The target is a DUF3828 domain-containing protein from Alphaproteobacteria: MIARRTMGLALALLLASPPVMAQGGTPQAFLEAIYRPYATKGFKGTDYDKTERYFAPPLREAMEKDYAEAKKRNEVPKLDGDPFIDAQDWEITNVSVSAWVTGANTAMGVATFTNFGKPVRVTLELVSTPAGWRITEIKAPSGSLRKLFKLT

The starting design is a 70-residue helical minibinder: MSELERLQKIVLAKLKILENDKELPKEEKRKLIEEIREITKEFREKFGNEHKPMLDWFDEEADIIEKELE

Folding the sequences together gives this model.
């Protein structure tokens, strides 16, 4: 009868607290899960090509479209490197991540780290979705993902 | 909306103008940068280290834009 609490529990969650920031994960926790592994010995890299795990529309859709077109043409996609660290290869230390809410369903984050002895700073824009927090923008020294895919 | 959220929106709006308005004169850009720094200074004075990551980010973005004007 009450399998998965029907719709009543969903309504109570919406009325009782800020929808997702206090319950299933914070923007801080989302970004920490992405960045902490880079400092771990043996880490093989983030699977950023699994775009639904990390990105939200319209950025996610633009990335998927570009990747599909690059495959069709046997070309390199526009994103040619790990967007989280702004590099193709890494030797990362001193990882620090901070995030803060900017609106009811939006947040910003900043990641700083040293890669091959050089400091790097990455800014991320986030939105809360039913599946959790997702990225709408990454700004790194090489540039902005939204600009790379001609979004604005 | 809290005082923090309101002032955060004001700073973000100023940063967006600085980023997107290519015809804004440099002197007007410098005024916007000064306004951002005044807001972050006022927040730090009122609230100490509360919200430090956000305020640091605001100042760092303003520094980047200011260097680009020179």
């Amino acid at each position: 009868m009450i399998a998965r609490r029907t719709m009543g529990l969903a309504l109570a969650l919406l009325l009782a607290s800020p929808p997702v920031m206090a319950q299933g994960g914070t923007p801080q926790a989302f970004l920490e899960a992405i960045y902490r592994p880079y400092a771990t010995k043996g880490f093989k890299g983030t699977d950023y090509d699994k775009t639904e795990r990390y990105f939200a529309p319209p950025l996610r859709e633009a990335m998927e479209k570009d990747y599909a077109e690059a495959k069709k043409r046997n070309e390199v996609p526009k994103l040619d490197g790990d967007p989280f660290i702004d590099a193709q290869d890494w030797e990362i230390t001193n990882v620090s991540v901070s995030a803060w809410v900017t609106g009811a369903n939006t947040a910003m984050g900043v990641a700083t780290f040293t890669n091959f002895g050089k400091p790097v700073r990455v800014t991320l824009e986030l939105v809360s979705t039913p599946a959790g927090w997702r990225i709408t923008e990454i700004k790194a020294p090489s540039g902005s993902l939204r600009k790379l895919f001609k979004l604005t | 909306m809290s005082e923090l959220e309101r002032l955060q929106k004001i700073v973000l709006a100023k940063l967006k103008i600085l980023e997107n308005d290519k015809e804004l004169p440099k002197e007007e850009k410098r005024k916007l940068i000064e306004e951002i720094r005044e807001i972050t200074k006022e927040f730090r004075e009122k609230f100490g280290n509360e919200h430090k990551p956000m305020l640091d980010w605001f100042d760092e973005e303003a520094d980047i834009i200011e260097k680009e004007l020179e």

The site lies mostly on the target's strands, where nonpolar W100, M108 and V110 are joined by polar T102 and T123 and charged R121, E125 and K139; a helix contributes K147. The binder meets it with helices 1 and 3. All structures and binding outcomes here are computed estimates, and none has been measured. Substitutions are always in the binder, and the baseline is the best design so far.

Problem. In the starting design, M54 packs against target W100, I64 grazes target R121, and V11 makes no lasting contact. Is V11->I + M54->Y + I64->K predicted to strengthen binding?

Solution. No, predicted binding gets far weaker, and the variant has no reliable placement. Tyrosine may crowd W100, and lysine may repel R121.

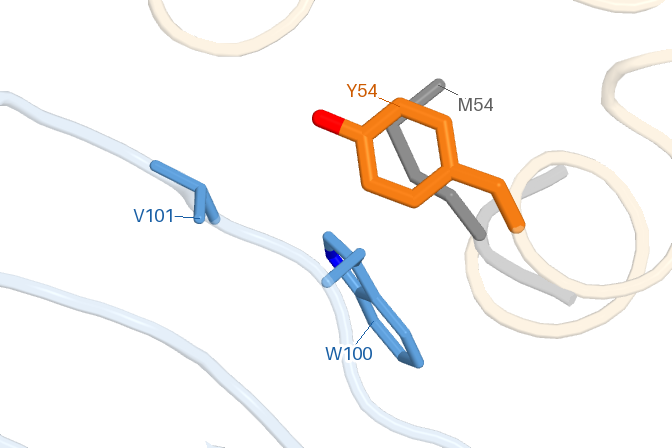
M54->Y overlaid on the baseline pose near target W100 and V101, with the old side chain gray, the new one orange and the target blue. Only one of the repeated predictions is pictured each time, with dashes for its possible hydrogen bonds; the text follows the consensus of the predictions, so the two can differ.

Problem. P53 rests on target S98 and W100, and E61 forms a salt bridge with target R121. What does P53->F + E61->D do to predicted affinity?

Solution. It lowers it sharply, leaving no dependable pose. Phenylalanine may not fit where the compact proline sits.

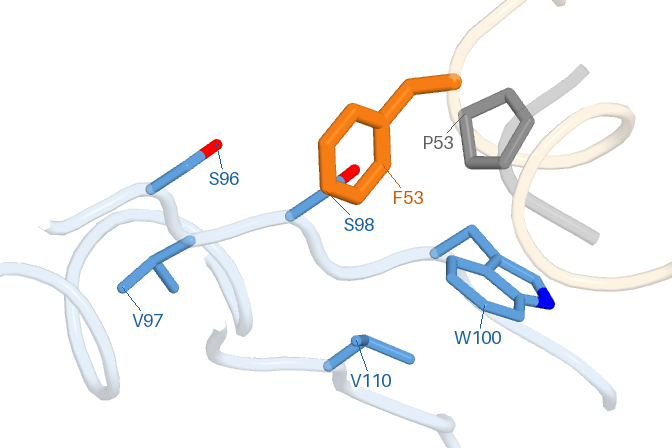
P53->F near target S98, W100 and V110.

Problem. L7 has no steady contact, and E19 pairs with target K139. W57 packs against target W100, M108, V110 and T123, also hydrogen bonding to T123. Does L7->K + E19->D + W57->F damage the modelled interface?

Solution. No, it likely benefits binding, and all three substitutions enter the baseline. F57 keeps the packing without the hydrogen bond, D19 pairs with both target K139 and K147, and binder Q8 gains a hydrogen bond to W100. K7 stays out of contact. The smaller ring may seat better, or the extra salt bridge may help.

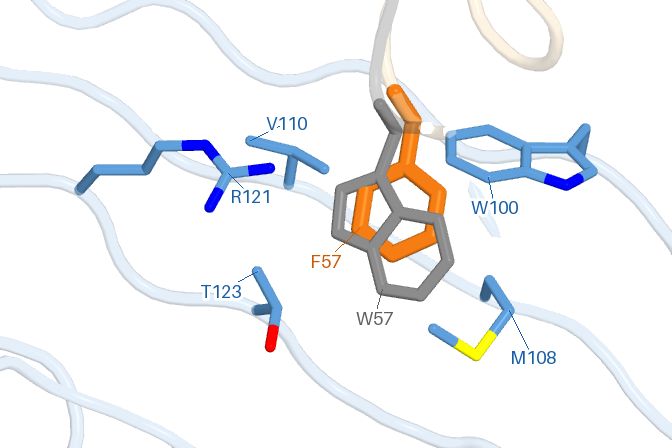
W57->F among target W100, M108, V110 and T123.

Problem. E5 brushes target T102 and G103, K9 brushes T102, and E60 pairs with target R121. Is E5->T + K9->H + E60->Y expected to outperform the baseline?

Solution. No, it is predicted to underperform badly, with its position unresolved. Removing a charge partner of R121 is a plausible cause.

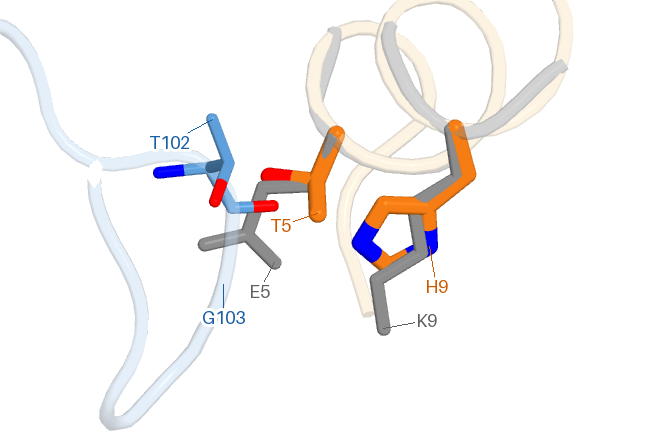
E5->T + K9->H overlaid on the baseline pose near target T102 and G103.

Problem. Q8 hydrogen bonds to target W100 and the backbone of V101. Both Q8 and L12 pack on target T102, while I64 grazes target R121. Does Q8->E + L12->G + I64->D strengthen computed binding?

Solution. No, computed binding weakens greatly, and no convincing complex emerges. Glutamate lacks glutamine's hydrogen-bond donor, while glycine removes packing and tends to loosen helices.

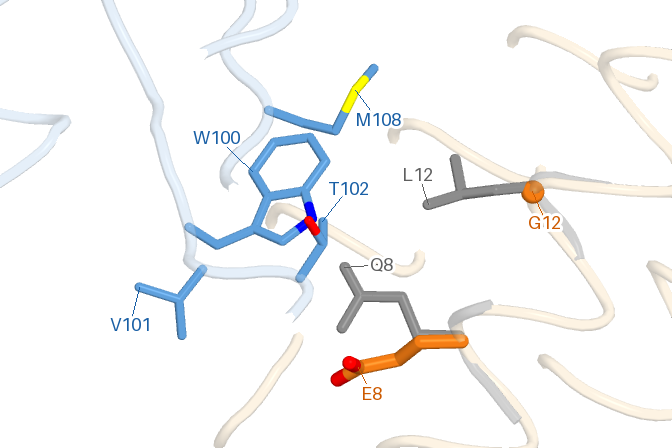
Q8->E + L12->G overlaid on the baseline pose near target W100, V101 and T102.

Problem. D19 pairs with target K139 and K147, E60 and E61 pair with target R121, and E5 skims target T102 and G103. What does E5->Y + D19->W + E60->A + E61->M do to expected affinity?

Solution. Predicted affinity drops steeply, and the docking becomes uncertain. Stripping away the acids that face the target's positive charges probably explains this.

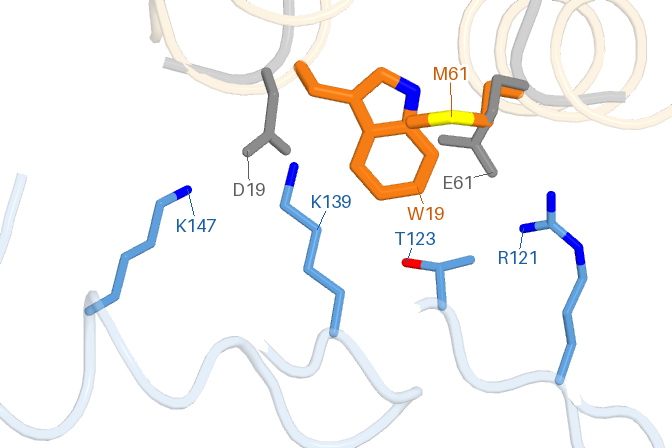
D19->W + E61->M overlaid on the baseline pose near target R121, K139 and K147.

Problem. Q8 holds target W100, V101 and T102, and F57 covers the target's nonpolar patch. Does Q8->L + F57->W harm the predicted interface?

Solution. Yes, binding likely suffers severely, with no trustworthy pose. Tryptophan is accommodated at 57 in the starting design, so suspicion falls more on leucine, whose side chain cannot hydrogen bond.

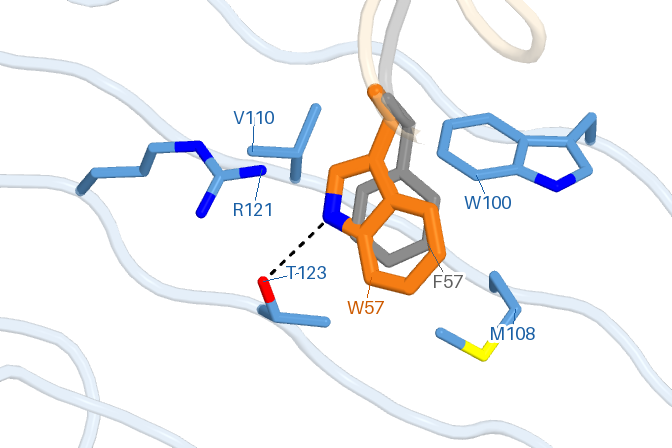
F57->W among target W100, M108, V110 and T123.

Problem. Q8 and F57 both contact target W100, K9 lightly touches target T102, and D19 pairs with target K139 and K147. Should we expect Q8->M + K9->R + D19->N + F57->W to beat the baseline?

Solution. No, it falls far behind in the prediction and finds no settled placement. Losing both the amide at 8 and the charge at 19 may leave helix 1 poorly anchored.

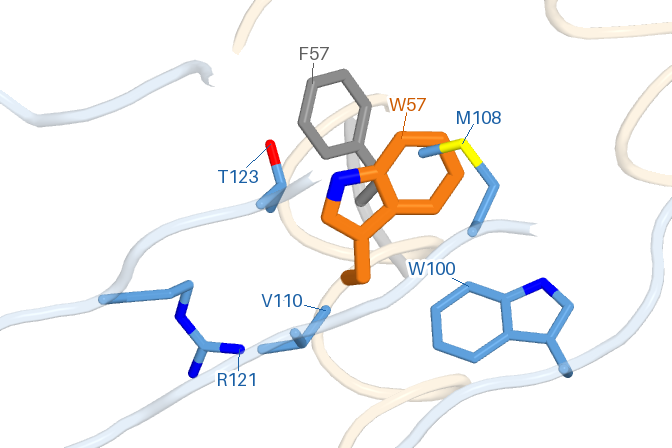
F57->W beside target W100, M108, V110 and R121.

Problem. E5 skims target T102 and G103, D19 bridges the target lysines, and M54 lies against target W100. Does E5->S + D19->Y + M54->Y tighten modelled binding?

Solution. No, modelled binding gets much weaker, and the pose is uncertain. Tyrosine cannot replace the salt bridges at 19 and may be too bulky at 54.

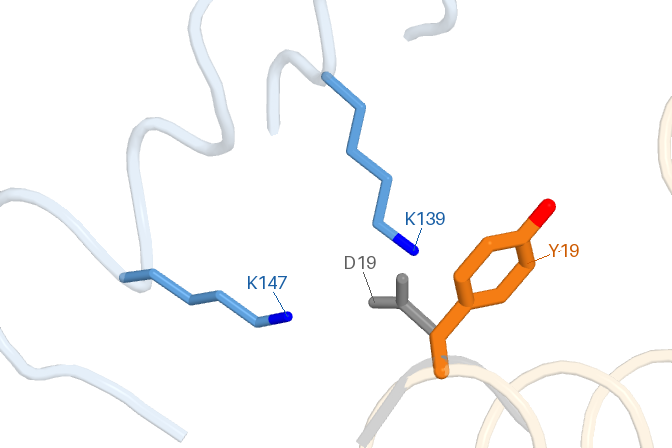
D19->Y overlaid on the baseline pose near target K139 and K147.

Problem. K9 grazes target T102 and M54 packs on target W100, while loop residue K22 and helix 2 residue K29 have no steady contacts. How does K9->A + K22->E + K29->R + M54->P affect predicted affinity?

Solution. It raises it, and this variant becomes the baseline. P54 still packs on W100, while A9, E22 and R29 make no lasting contact. Binder D19 now meets target K147 through a backbone hydrogen bond, and binder E61 gains a salt bridge with target K139. Proline near the start of helix 3 may help position it, though its effect is not isolated.

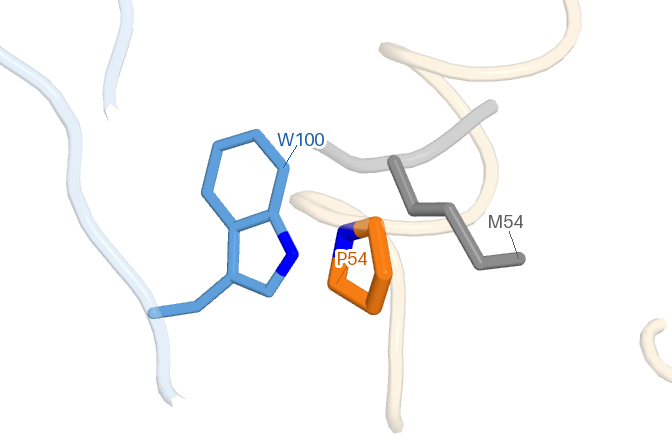
M54->P beside target W100.

Problem. Q8 hydrogen bonds to target W100 and V101, and L12 now packs on target T102 and M108. Is Q8->E + L12->V expected to damage the interface?

Solution. Yes, binding likely suffers heavily, and the binder cannot be placed with confidence. Glutamate may put a charge where an amide fits, and valine has less reach than leucine.

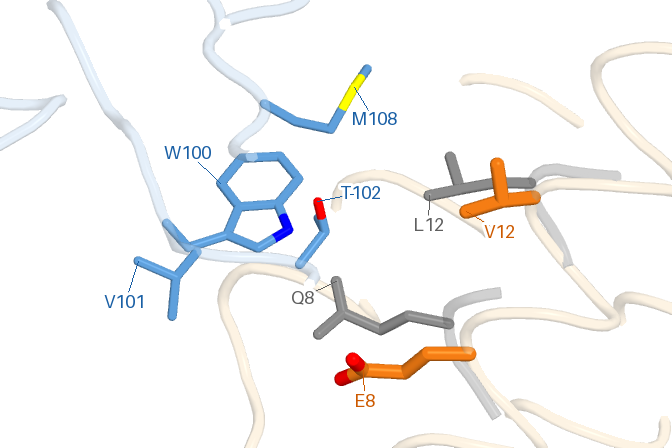
Q8->E + L12->V near target W100, V101, T102 and M108.

Problem. N20 brushes target K147 and I64 brushes target R121. E60 and E61 pair with R121, and E61 also with target K139. Does N20->Y + E60->D + E61->D + I64->V outperform the baseline in the prediction?

Solution. No, it is predicted to do far worse, although it still docks. Y20 hydrogen bonds to target E137 and packs on target K147 and T152, and binder D19 and F57 add contacts. However, D60 only grazes R121, D61 keeps R121 but loses K139, V64 loses contact, and binder Q8 stops packing on target T102. The shorter acids probably cost more than the new contacts repay.

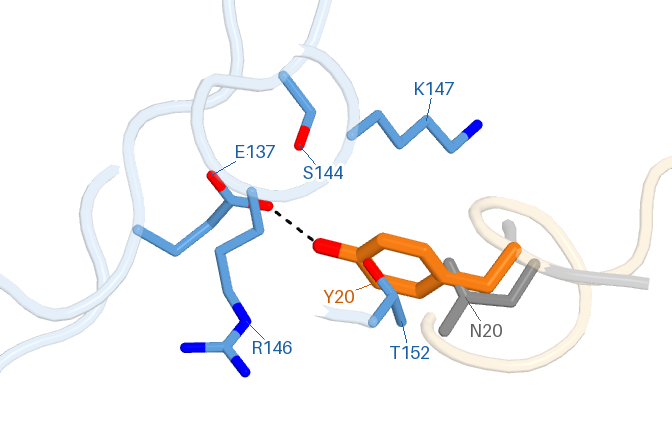
N20->Y near target E137, K147 and T152.

Problem. On the target, E5 packs against G103, L12 against T102 and M108, and P54 against W100, while D19 holds K139 and K147. Is E5->Q + L12->N + D19->E + P54->R predicted to strengthen binding?

Solution. No, predicted binding is far weaker, with no credible pose. Asparagine and arginine bring polar groups into nonpolar contacts, a likelier culprit than restoring the original glutamate at 19.

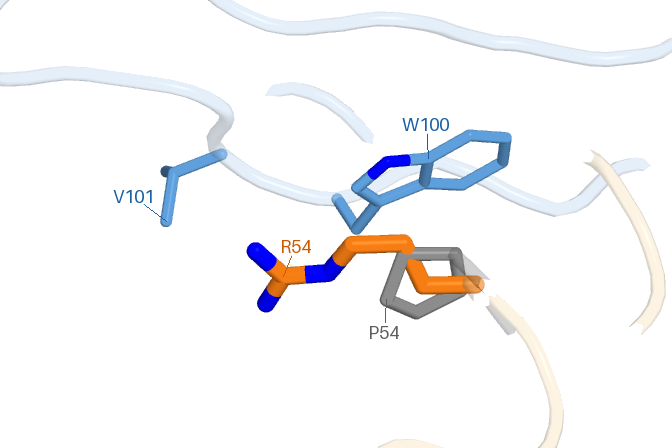
P54->R overlaid on the baseline pose near target W100 and V101.

Problem. N20 grazes target K147, P54 rests on target W100, and F57 spans target W100, M108, V110 and T123. What does N20->E + P54->F + F57->L do to computed affinity?

Solution. Computed affinity plunges, and the placement becomes unreliable. Leucine may underfill the patch, while another large ring at 54 may crowd W100.

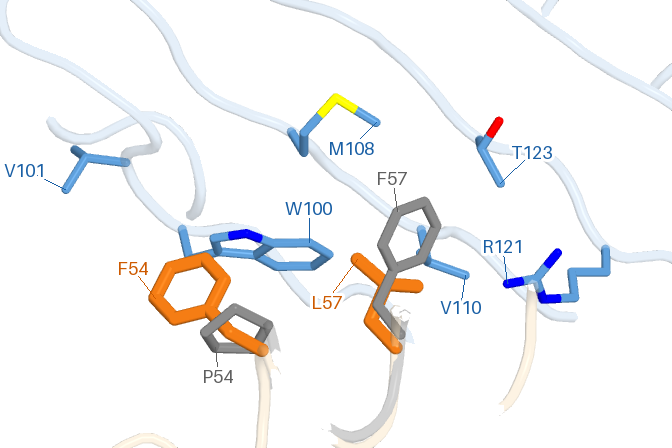
F57->L + P54->F overlaid on the baseline pose near target W100, M108 and V110.

Problem. Neither L4 in helix 1 nor F43 in helix 2 steadily touches the target. Does L4->F + F43->M damage the modelled interface?

Solution. No, it likely benefits binding greatly, and both substitutions join the baseline. Neither new residue makes steady contact, and binder Q8 even loses its hydrogen bond to target V101. The contacts do not explain the gain; better packing within the binder is one possibility.

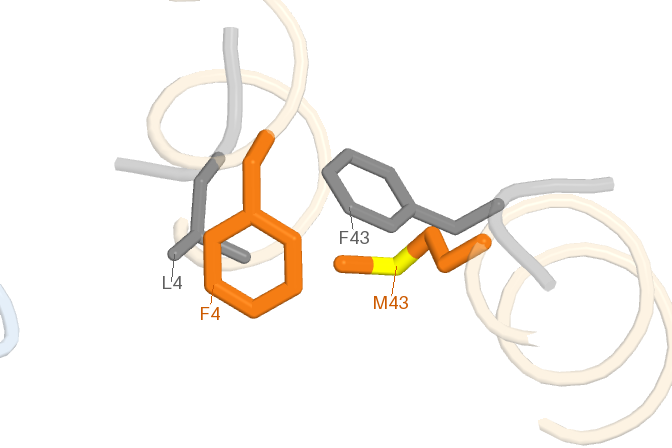
L4->F + F43->M, with no target residue close enough to be drawn.

Problem. K16 forms a salt bridge with target E125, P54 packs on target W100, and M43 lies away from the target. Is K16->E + M43->L + P54->Y expected to outperform the baseline?

Solution. No, it is predicted to underperform by a wide margin, without a secure pose. E16 would face a like charge, and tyrosine may again be too large at 54.

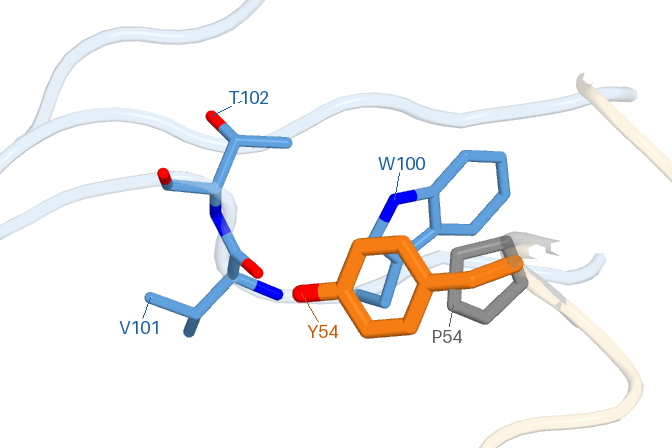
P54->Y overlaid on the baseline pose near target W100, V101 and T102.

The best design overall is therefore the L4->F + F43->M variant, which also carries L7->K + E19->D + W57->F and K9->A + K22->E + K29->R + M54->P. It is predicted to bind far better than the start, with a confidently modelled interface.

Its sequence is: MSEFERKQAIVLAKLKILDNDEELPKEERRKLIEEIREITKEMREKFGNEHKPPLDFFDEEADIIEKELE

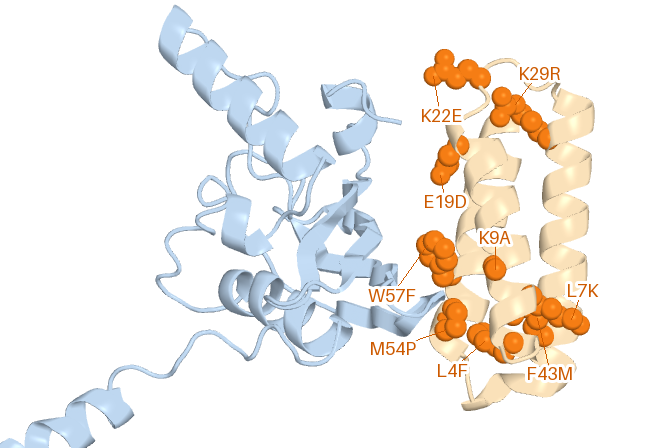
The final complex, with the target pale blue, the binder pale orange and side chains that differ from the start as orange spheres.

What does this target want? Since substitutions always come in groups, each preference is an inference. The predictions favor a nonpolar center, with binder F57 across target W100, M108, V110 and T123, and compact P53 and P54 against W100. They favor glutamine at binder position 8, hydrogen bonding to W100, and leucine at 12, packing on target T102.

Around that center they favor complementary charges: binder K16 for target E125, D19 for target K139 and K147, and the long acids E60 and E61 for target R121, with E61 also reaching K139. Away from the interface, they favor binder F4 and M43 together. They disfavor aromatic rings at binder positions 53 and 54, arginine at 54, replacing Q8, shrinking L12, shortening E60 and E61 together, and neutralizing or reversing the paired charges.